# Designing an antibody against a bacterial sulfur carrier

A loop phenylalanine stands out at this site on the bacterial molybdopterin synthase sulfur carrier subunit, with two arginines nearby and a flexible C-terminal tail alongside. The binder is an antibody Fv.

Target: MKTIKIRYFAMLREETGKDWEDLKTNASNLVELFDELKGLYHFSLPREALRAAVNNSFCDWQEQLVDGSEVVLVPPVAGG

Starting design: VH: QVQLKESGPDLVQPSQTLSLTCTVSGFSLTDYSIHWVRQPPGKGLEWVGTLWPGGSNEYNSALKSRLSISRDTSKNQVFLKLSSLETEDTAMYYCTRGPPDSPYGRILDYWGQGTSVTVSS VL: DIQMTQTTSSLSASLGDRVTFSCRASQDVRDDVNWYQQKPDGTVKLLIFYSGLRVSGVPSRFSGSGSGTDYSLTIANLEQEDFATYFCQQDKSSPITFGSGTKLEIK

Predicted starting complex, target first:
């Protein structure tokens, strides 16, 4: 069990009703985290339309999550 | 590769209409927004207006009565017209690219070189 | 309208230094802050968005941080190309607004 901070931007704020949250989770990577969040919220965008960043660095969805990670799910913004 | 380039006159007189063109390449105007931003000499940047991919626009309320932003998608061009010019409209004018829709915010990832406009009699 | 304030108009520093640029919003902007570099020739590029996310290709010596009303950009190990003017911008509400900029000059 680890605690991570998740920051929400753009439409994800509306869909979660939050600017950020601390989440206790057993997710080992970002795919598992996204699946957990999808079960909690009704995201309009699929995982494939989003990018993920951990501690302000963009990374692969298989990135391992450690206790205290900060995660951002980045919706389609300008710049690929 | 993504490019934006502003063009238009560098010297205009008060009461005239400024006409600027932003020519884009490397992306479609139907996929990204275009924003006009200006910088008066020695001052910060001021947002002028936005043209969204669907063709709608949004204007800075201080300029709205004098401002028109339009496009020709087939020519990859966005146009800025600012009427009833005042000396305070002297600035560097930039066009810049933003996200496809307003819920994604206004993160301006590619900028033109800017074009200098002086309004003087 | 949300005002973005950069109280320092210029900073002087040497190659290899670490510098920090400050930016204050007139109200909470929820980390919706972007940072731009403007070179002396007037060219502008985006460095940081969402307060701390670095644009692809921007060197890791650039970092952003902050929350609420107070935001900063830090450049570590200054290089010759880093001497430019830096602007913050809030992206929370229309109209988007920018700070007046801080010019980084070589000492």
């Amino acid at each position: 069990m680890k605690t991570i901070k998740i920051r929400y931007f753009a439409m994800l704020r509306e869909e979660t009703g939050k600017d950020w949250e601390d989440l206790k989770t057993n997710a080992s990577n970002l795919v598992e985290l996204f699946d957990e969040l999808k079960g909690l919220y009704h995201f309009s965008l699929p995982r494939e339309a989003l990018r993920a960043a951990v501690n302000n660095s963009f990374c692969d969805w298989q990135e391992q999550l450690v206790d205290g990670s900060e995660v951002v799910l980045v919706p389609p913004v300008a710049g690929g | 590769q993504v490019q934006l380039k502003e063009s238009g006159p560098d010297l205009v007189q008060p009461s005239q209409t400024l006409s600027l063109t932003c020519t884009v390449s490397g992306f479609s105007l139907t996929d990204y927004s275009i924003h006009w931003v200006r910088q008066p000499p020695g001052k910060g940047l001021e947002w002028v207006g936005t043209l969204w991919p669907g063709g709608s626009n949004e204007y800075n309320s201080a300029l709205k009565s004098r401002l028109s932003i339009s496009r020709d998608t087939s020519k990859n061009q966005v146009f800025l017209k600012l009427s009833s010019l005042e000396t305070e409209d002297t600035a560097m004018y930039y066009c810049t690219r933003g996200p496809p829709d307003s819920p994604y915010g206004r993160i301006l990832d590619y900028w033109g070189q800017g074009t200098s406009v002086t309004v003087s009699s | 309208d949300i005002q973005m304030t950069q109280t320092t108009s210029s900073l002087s520093a040497s190659l290899g230094d670490r510098v920090t640029f400050s930016c204050r919003a007139s109200q909470d902007v929820r980390d919706d802050v972007n940072w731009y570099q403007q070179k002396p020739d007037g060219t502008v590029k985006l460095l940081i968005f969402y307060s701390g996310l670095r644009v692809s290709g921007v060197p890791s010596r650039f970092s952003g941080s902050g929350s609420g009303t107070d935001y900063s950009l830090t450049i570590a190990n200054l290089e010759q190309e880093d001497f430019a003017t830096y602007f913050c911008q809030q992206d929370k509400s229309s109209p988007i607004t920018f700070g007046s900029g801080t010019k980084l000059e070589i000492k």

All structures and changes in binding here come from computation, and none has been checked by measurement. Binder residues carry HC (heavy chain) or LC (light chain), while unprefixed residues are the target's. Numbering runs sequentially along each chain. Each step is compared with the baseline, the best design so far.

## CDR-H3 and the light-chain loops

Step 1. HC Tyr104 lies against Met11, Pro75, Pro76 and Val77, and HC Ile107 against Val77. Does binding survive HC Y104P + I107P intact?

Prediction: No, it weakens greatly. The pose shifts, with HC Pro104 only grazing Ala10 and Arg13 and HC Pro107 moving onto Phe9 and Ala78. The prolines probably both remove hydrophobic cover and constrain the loop.

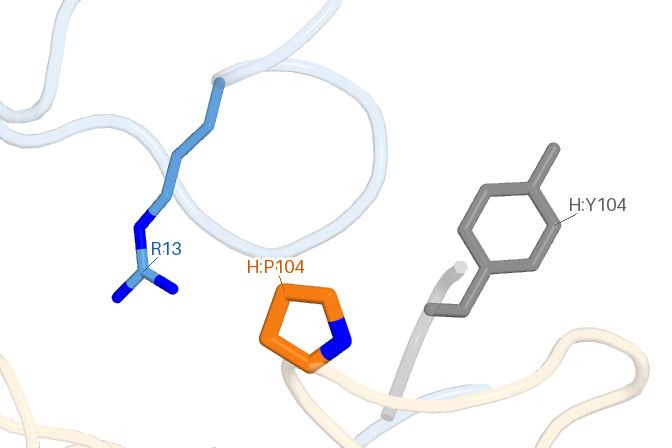
HC Y104P near Arg13, with the old binder laid onto the new pose; close-ups show old side chains gray, new ones orange and target residues blue. Dashes in these pictures mark polar contacts in a single prediction; the text follows the consensus of the predictions, so the two can differ.

Step 2. HC Pro99 rests on Val77. LC Arg30 touches Asp19 and makes a backbone hydrogen bond to Arg13, despite their like charges. Say we engineer in HC P99Y + LC R30Q: gain, loss or no real change?

Prediction: A large loss. No reliable pose emerges, so neither swap can be singled out.

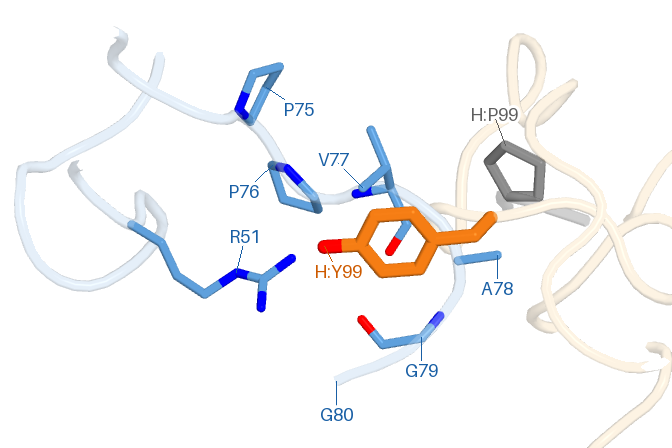
HC P99Y near Pro75 through Gly80, laid onto the earlier pose.

Step 3. LC Tyr50 contacts Phe9, while LC Arg54 skims Asn56, Ser57 and Phe58. Does LC Y50F + R54W render the binder less effective?

Prediction: Yes, much less. The model cannot place the binder with confidence, leaving no contacts to explain why.

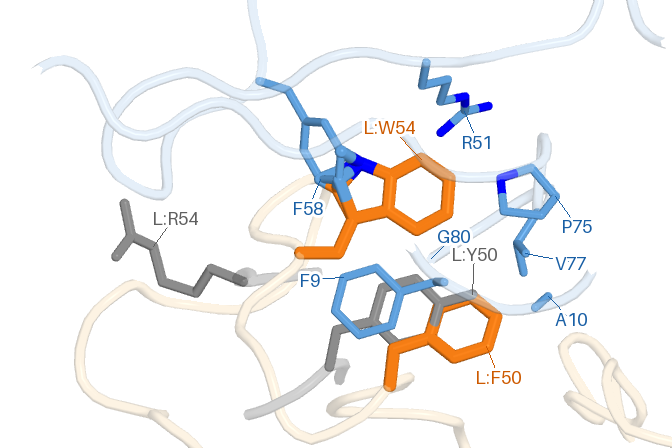
LC Y50F + R54W with Phe9, Phe58 and Val77.

## Around Arg13 and Asp19

Step 4. HC Pro103 brushes Ala10 and Met11. LC Arg30 sits by Arg13 and Asp19, and LC Asp31 touches Phe9 and forms a salt bridge with Arg7. How does HC P103R + LC R30K + D31G affect the favourability of binding?

Prediction: It goes up, and this becomes the baseline. HC Arg103 makes a backbone-to-backbone hydrogen bond with Met11, perhaps because it has the amide hydrogen that proline lacks. LC Lys30 keeps the bond to Arg13 without the close like charge and pairs with Asp19. LC Tyr50 gains Val72, Val74 and Pro75. Together these seem to outweigh the lost Arg7 bridge.

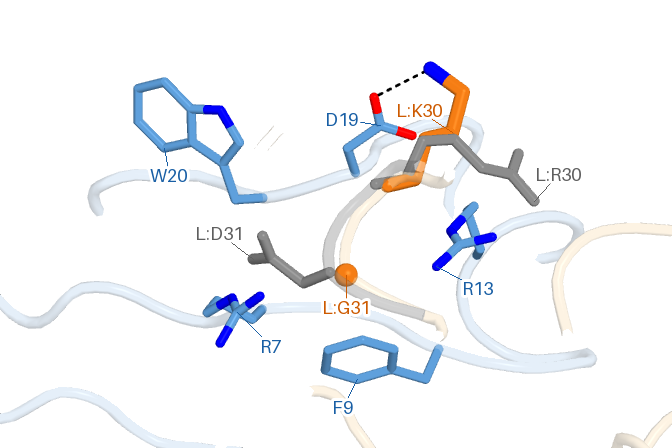
LC R30K + D31G with Arg7, Phe9, Arg13 and Asp19.

Step 5. HC Tyr104 now covers Met11 and Pro76, LC Lys30 pairs with Asp19, and LC Gly52 hardly reaches Asn56. Is HC Y104W + LC K30E + G52L deleterious?

Prediction: Yes, severely. HC Trp104 adds Pro75 and Val77, and LC Leu52 meets Arg7 and Asn56. LC Glu30 bridges to Arg13 but faces Asp19's negative charge, and LC Tyr50 leaves Val72 and Val74. Repulsion and disturbed packing may both contribute.

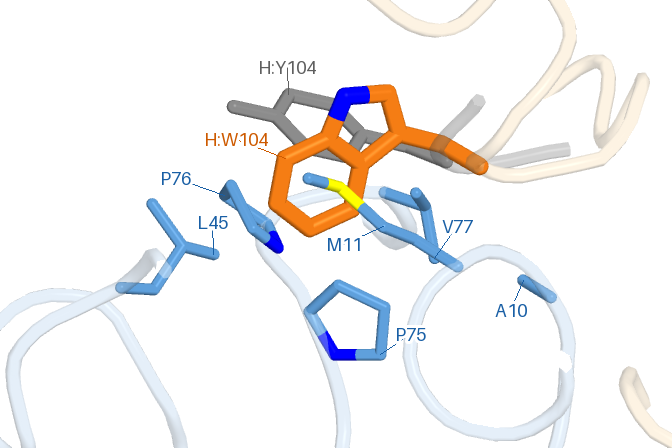
HC Y104W among Met11, Pro75, Pro76 and Val77.

## The tail and neighbouring strands

Step 6. HC Gly98 grazes Ala78, and HC Asp109 touches Ala78 and hydrogen-bonds to Gly79's backbone. LC Tyr50 spans Phe9, Val72, Val74 and Pro75. Does binding survive HC G98Y + D109I + LC Y50V intact?

Prediction: No, it weakens sharply, and the pose is uncertain. Isoleucine's side chain cannot hydrogen-bond and valine has less reach than tyrosine, which may be part of the cause.

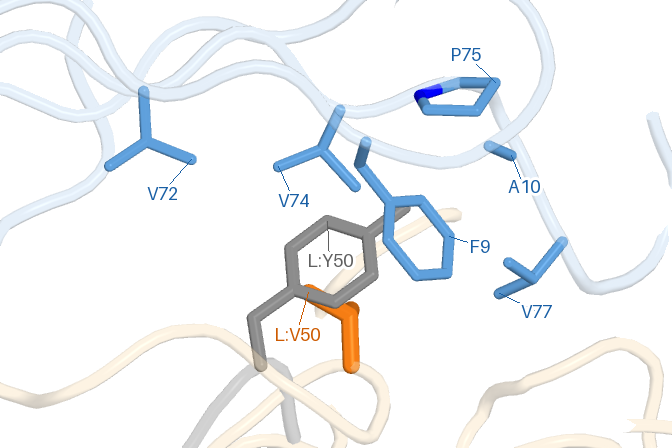
LC Y50V with Phe9, Val72, Val74 and Pro75.

Step 7. HC Pro100 skims Pro76, and LC Gly52 skims Asn56. LC Phe49, in the framework, sits on Phe58, Val74 and Val77. With HC P100R + LC F49Y + G52D, is there gain, loss or no real change?

Prediction: A large loss. LC Asp52 forms a salt bridge with Arg7, but HC Arg100 finds no lasting partner, LC Tyr49 loses Val74, and LC Leu53 leaves Ala53 and Asn56. The bridge apparently cannot repay the lost packing.

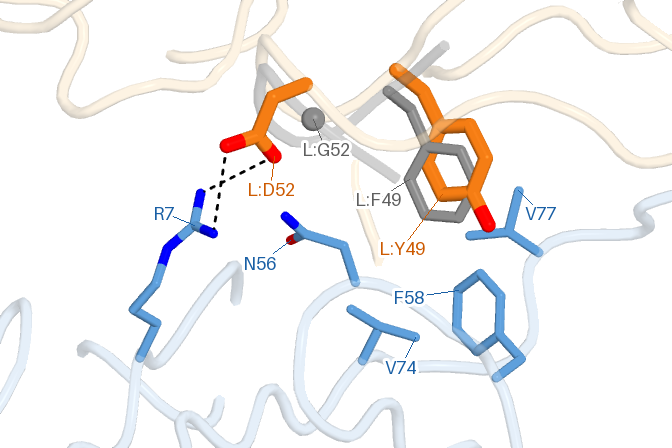
LC F49Y + G52D with Arg7, Phe58 and Val74.

Step 8. HC Ile107 contacts Val77, HC Asp109 holds Ala78 and Gly79, and LC Ser56 brushes Arg51. Does HC I107A + D109E + LC S56N make the binder less effective?

Prediction: Yes, far less. HC Glu109 keeps the Gly79 hydrogen bond, but HC Ala107 scarcely reaches Val77 and LC Asn56 makes no stable contact. Uncovering Val77 is a plausible cost.

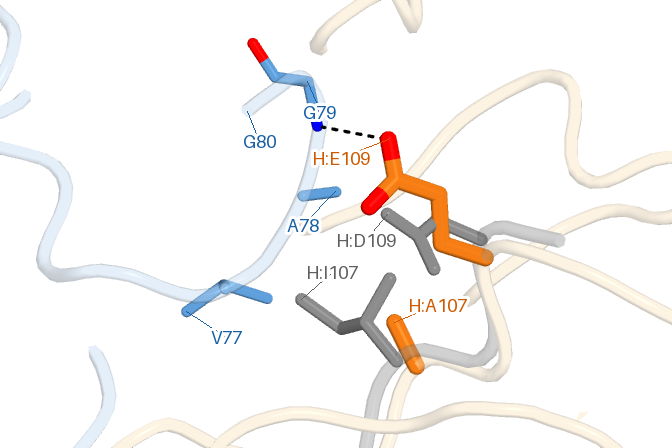
HC D109E + I107A beside Val77, Ala78 and Gly79.

Step 9. HC Gly98 lies just within reach of Ala78, and LC Lys30 engages Arg13 and Asp19. What does HC G98I + LC K30R do to the favourability of binding?

Prediction: It goes down. HC Ile98 makes no steady contact. LC Arg30 keeps the Asp19 bridge but brings its charge close to Arg13, a possible penalty.

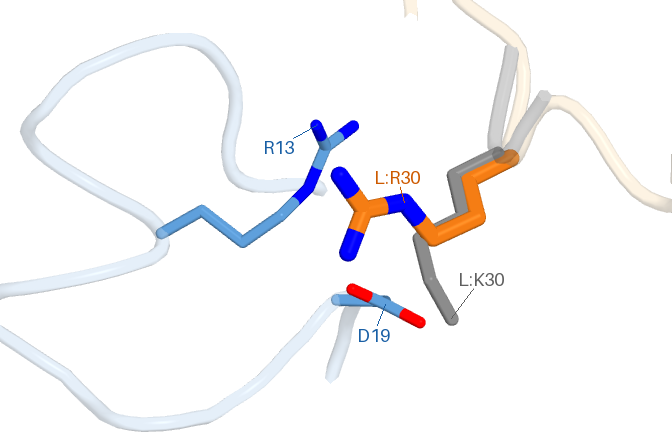
LC K30R with Arg13 and Asp19.

## The patch around Phe9

Step 10. LC Lys30 bonds to Arg13 and Asp19, LC Tyr50 covers Phe9, Val72, Val74 and Pro75, and LC Gly52 grazes Asn56. Is LC K30R + Y50I + G52S deleterious?

Prediction: Yes, strongly. LC Ser52 hydrogen-bonds to Arg7 and Asn56, and LC Ile50 gains a backbone bond to Arg7 but drops Val72 and Pro75. LC Arg30 loses the bond to Arg13 and sits near its charge. The new polar contacts seem insufficient compensation.

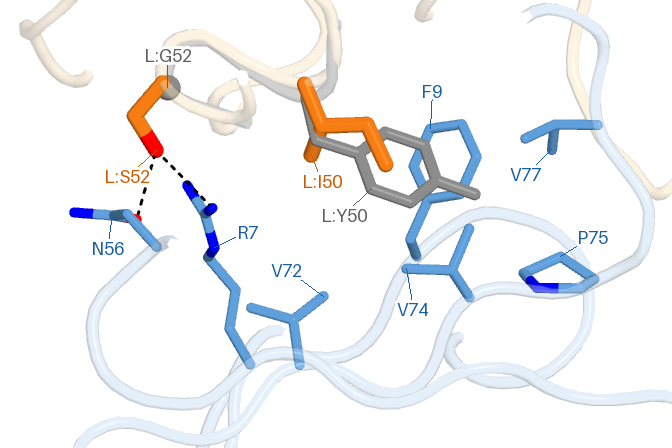
LC Y50I + G52S with Arg7, Phe9, Asn56 and Val74.

Step 11. HC Ile107 and HC Asp109 hold the tail from Val77 to Gly79, while LC Tyr50 covers the Phe9 patch. Does binding survive HC I107W + D109V + LC Y50V intact?

Prediction: No, it weakens. HC Trp107 spreads over Val74, Pro75 and Val77, but HC Val109 loses the Gly79 bond and LC Val50 retains only Phe9. Tryptophan may partly fill the space tyrosine vacates.

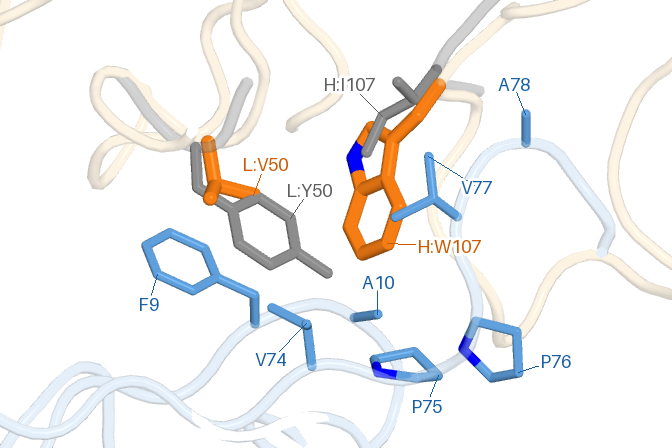
LC Y50V + HC I107W with Phe9, Val74, Pro75 and Val77.

Step 12. LC Phe49 and LC Tyr50 together span Phe9, Phe58 and the valines between them, and LC Ser56 skims Arg51. Say we introduce LC F49Y + Y50T + S56Y: gain, loss or no real change?

Prediction: A heavy loss, without a dependable pose. Small, polar threonine may suit this hydrophobic patch poorly, though no contacts are available to show it.

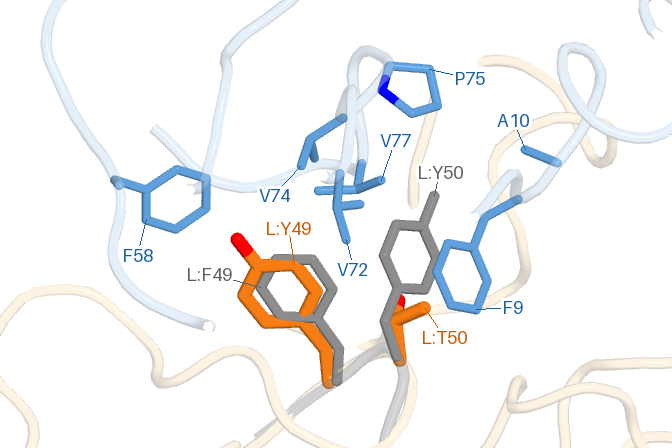
LC Y50T + F49Y near Phe9, Phe58 and Val74, laid onto the earlier pose.

Step 13. HC Tyr104 rests on Met11 and Pro76, and LC Tyr50 on the Phe9 patch. Does HC Y104S + LC Y50Q leave the binder less effective?

Prediction: Yes, less effective. HC Ser104 only brushes its neighbours. LC Gln50 keeps Phe9 and hydrogen-bonds to Arg7, but gives up both valines and Pro75. Less buried hydrophobic surface is the likely reason.

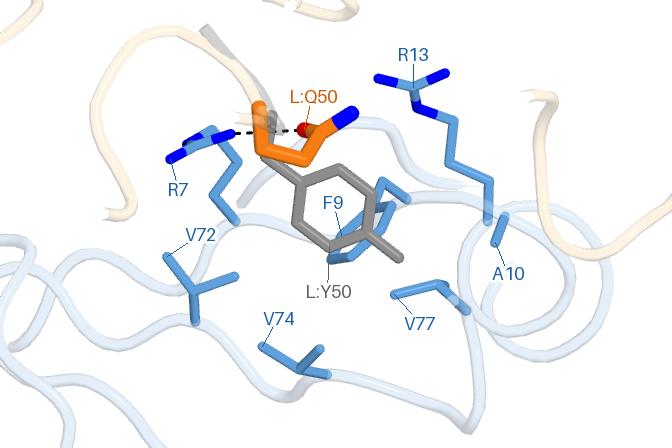
LC Y50Q with Arg7, Phe9, Val72 and Val74.

Step 14. LC Phe49 contacts Phe58, Val74 and Val77, beside LC Tyr50 on the Phe9 patch. How does the favourability of binding respond to LC F49I + Y50F?

Prediction: It goes down. LC Phe50 retains Phe9, Val74 and Pro75, whereas LC Ile49 falls almost out of reach of its partners. This points toward the lost ring at LC 49, without isolating it.

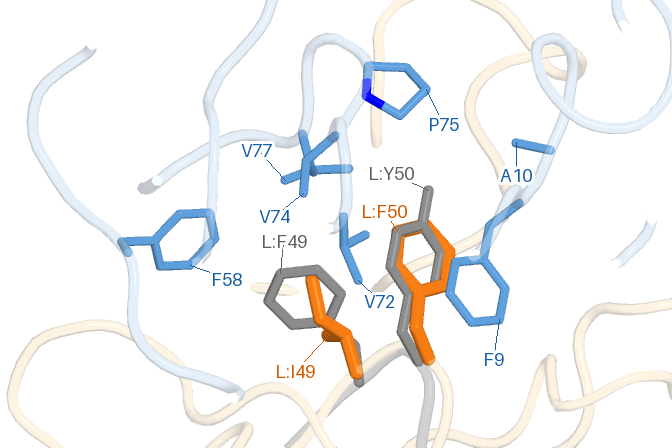
LC Y50F + F49I with Phe9, Phe58, Val74 and Val77.

Step 15. HC Tyr104 covers Met11 and Pro76, and LC Gly52 just meets Asn56. Is HC Y104L + LC G52F deleterious?

Prediction: No, it is roughly neutral, and the baseline stays. HC Leu104 keeps both partners, suggesting that hydrophobic bulk can serve here without a ring. LC Phe52 gains Arg7, Phe9, Asn56 and Val72, perhaps offset by LC Tyr50 leaving Val72 and LC Leu53 leaving Ala53.

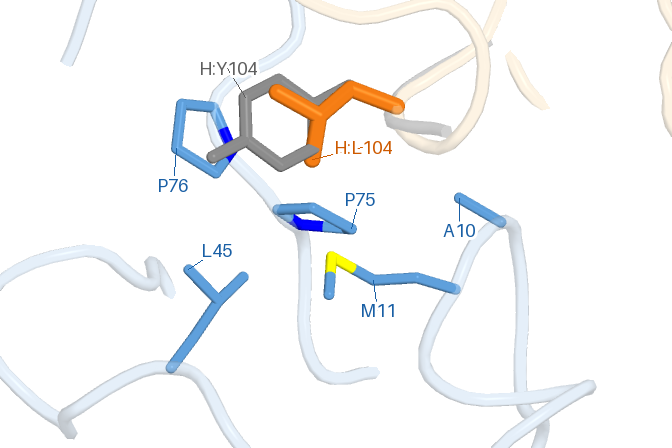
HC Y104L with Met11, Pro75 and Pro76.

## Beside Arg7 and Phe58

Step 16. LC Gly31 makes only glancing contact with Arg7 and Phe9, as LC Arg54 does with Asn56, Ser57 and Phe58. Does binding survive LC G31Q + R54N intact?

Prediction: Yes, and it improves, so both swaps join the baseline. LC Gln31 hydrogen-bonds to Arg7 and lies against it and Phe9, while LC Asn54 merely grazes Phe58. HC Tyr104 also gains Val77, and LC Phe49 gains Ala78. Glutamine's reach and polar tip offer the likelier explanation, though neither swap is tested alone.

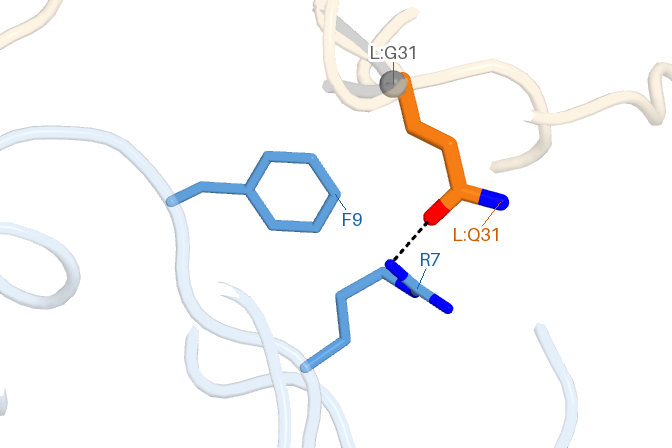
LC G31Q with Arg7 and Phe9.

Step 17. HC Pro100 brushes Pro76, and LC Leu53 nestles against Asn56 and Phe58. Say we make HC P100K + LC L53F: gain, loss or no real change?

Prediction: A large loss. HC Lys100 reaches Gly79, and LC Phe53 trades Asn56 for Ala53, Val72 and Val74. HC Tyr104 loses Pro75 and Val77, and HC Asp109 loses Ala78, suggesting that the tail sits differently.

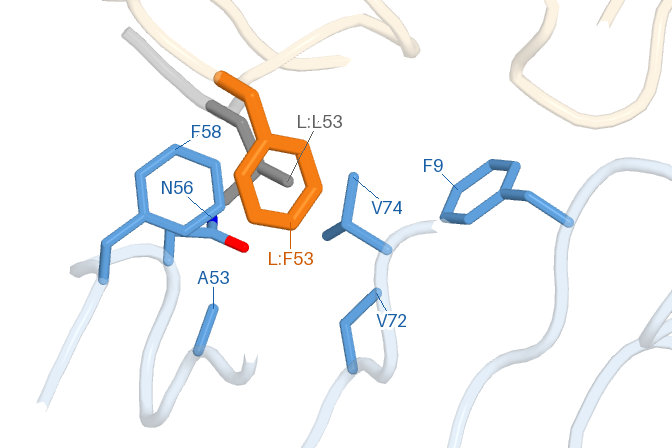
LC L53F among Ala53, Asn56, Phe58 and Val74.

Step 18. LC Lys30 bonds to Arg13 and Asp19, LC Leu53 touches Asn56 and Phe58, and LC Ile96 has no steady partner. Does LC K30R + L53F + I96V render the binder less effective?

Prediction: Yes, by a wide margin. LC Arg30 again brings like charge near Arg13, and LC Val96 stays out of contact. LC Phe53 trades Asn56 for Ala53 and Val72, while LC Tyr50 loses Val74. HC Tyr104 loses Pro75 and Val77 in both designs with LC Phe53, so that ring may disturb packing across the site.

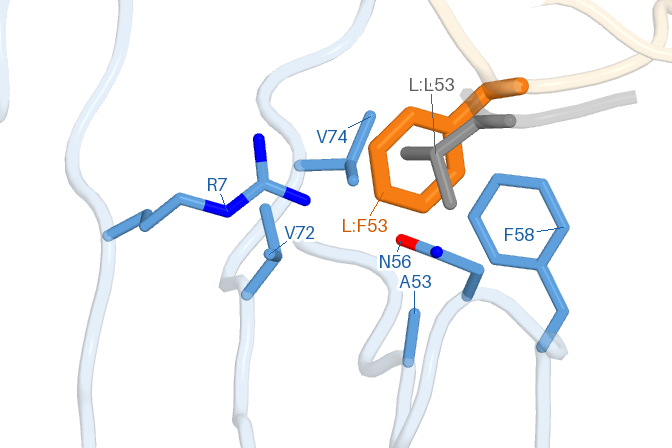
LC L53F with Ala53, Asn56, Phe58 and Val72.

## What this target wants

The best design comes from step 16 and differs from the start by HC P103R + LC R30K + D31Q + R54N. It is predicted to bind far better than the start, with a confidently modelled interface.

Final design: VH: QVQLKESGPDLVQPSQTLSLTCTVSGFSLTDYSIHWVRQPPGKGLEWVGTLWPGGSNEYNSALKSRLSISRDTSKNQVFLKLSSLETEDTAMYYCTRGPPDSRYGRILDYWGQGTSVTVSS VL: DIQMTQTTSSLSASLGDRVTFSCRASQDVKQDVNWYQQKPDGTVKLLIFYSGLNVSGVPSRFSGSGSGTDYSLTIANLEQEDFATYFCQQDKSSPITFGSGTKLEIK

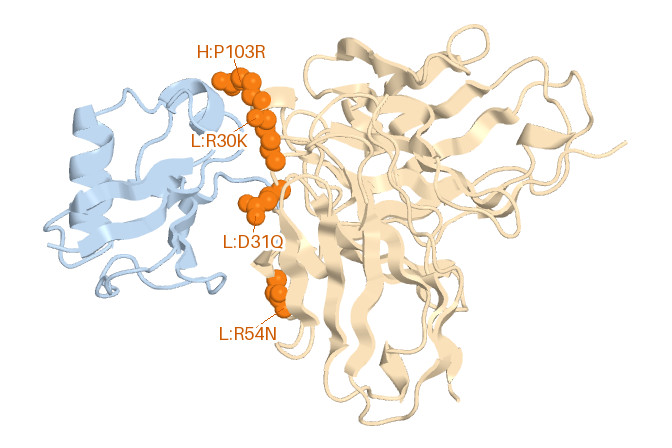
The final complex, with the target pale blue, the binder pale orange and side chains that differ from the start as orange spheres.

The predictions favor a hydrophobic centre: aromatic LC Phe49 and LC Tyr50 over Phe9, Phe58, Val74 and Pro75, with leucine at LC 53. Met11 and the start of the tail call for a sizeable hydrophobic side chain at HC 104, tyrosine or possibly leucine, and isoleucine at HC 107 to cover Val77.

Around the rim, they favor matched polar partners: LC Lys30 for Asp19, LC Gln31 for Arg7 and LC Asp32 for Arg13. HC Arg103 and HC Asp109 hydrogen-bond to the backbones of Met11 and Gly79.

They disfavor shrinking the central side chains, replacing HC Pro99 or HC Pro100, arginine or glutamate at LC 30, and phenylalanine at LC 53, although each is seen only alongside other swaps. Above all, avoid gaining a salt bridge or hydrogen bond at the expense of the central packing.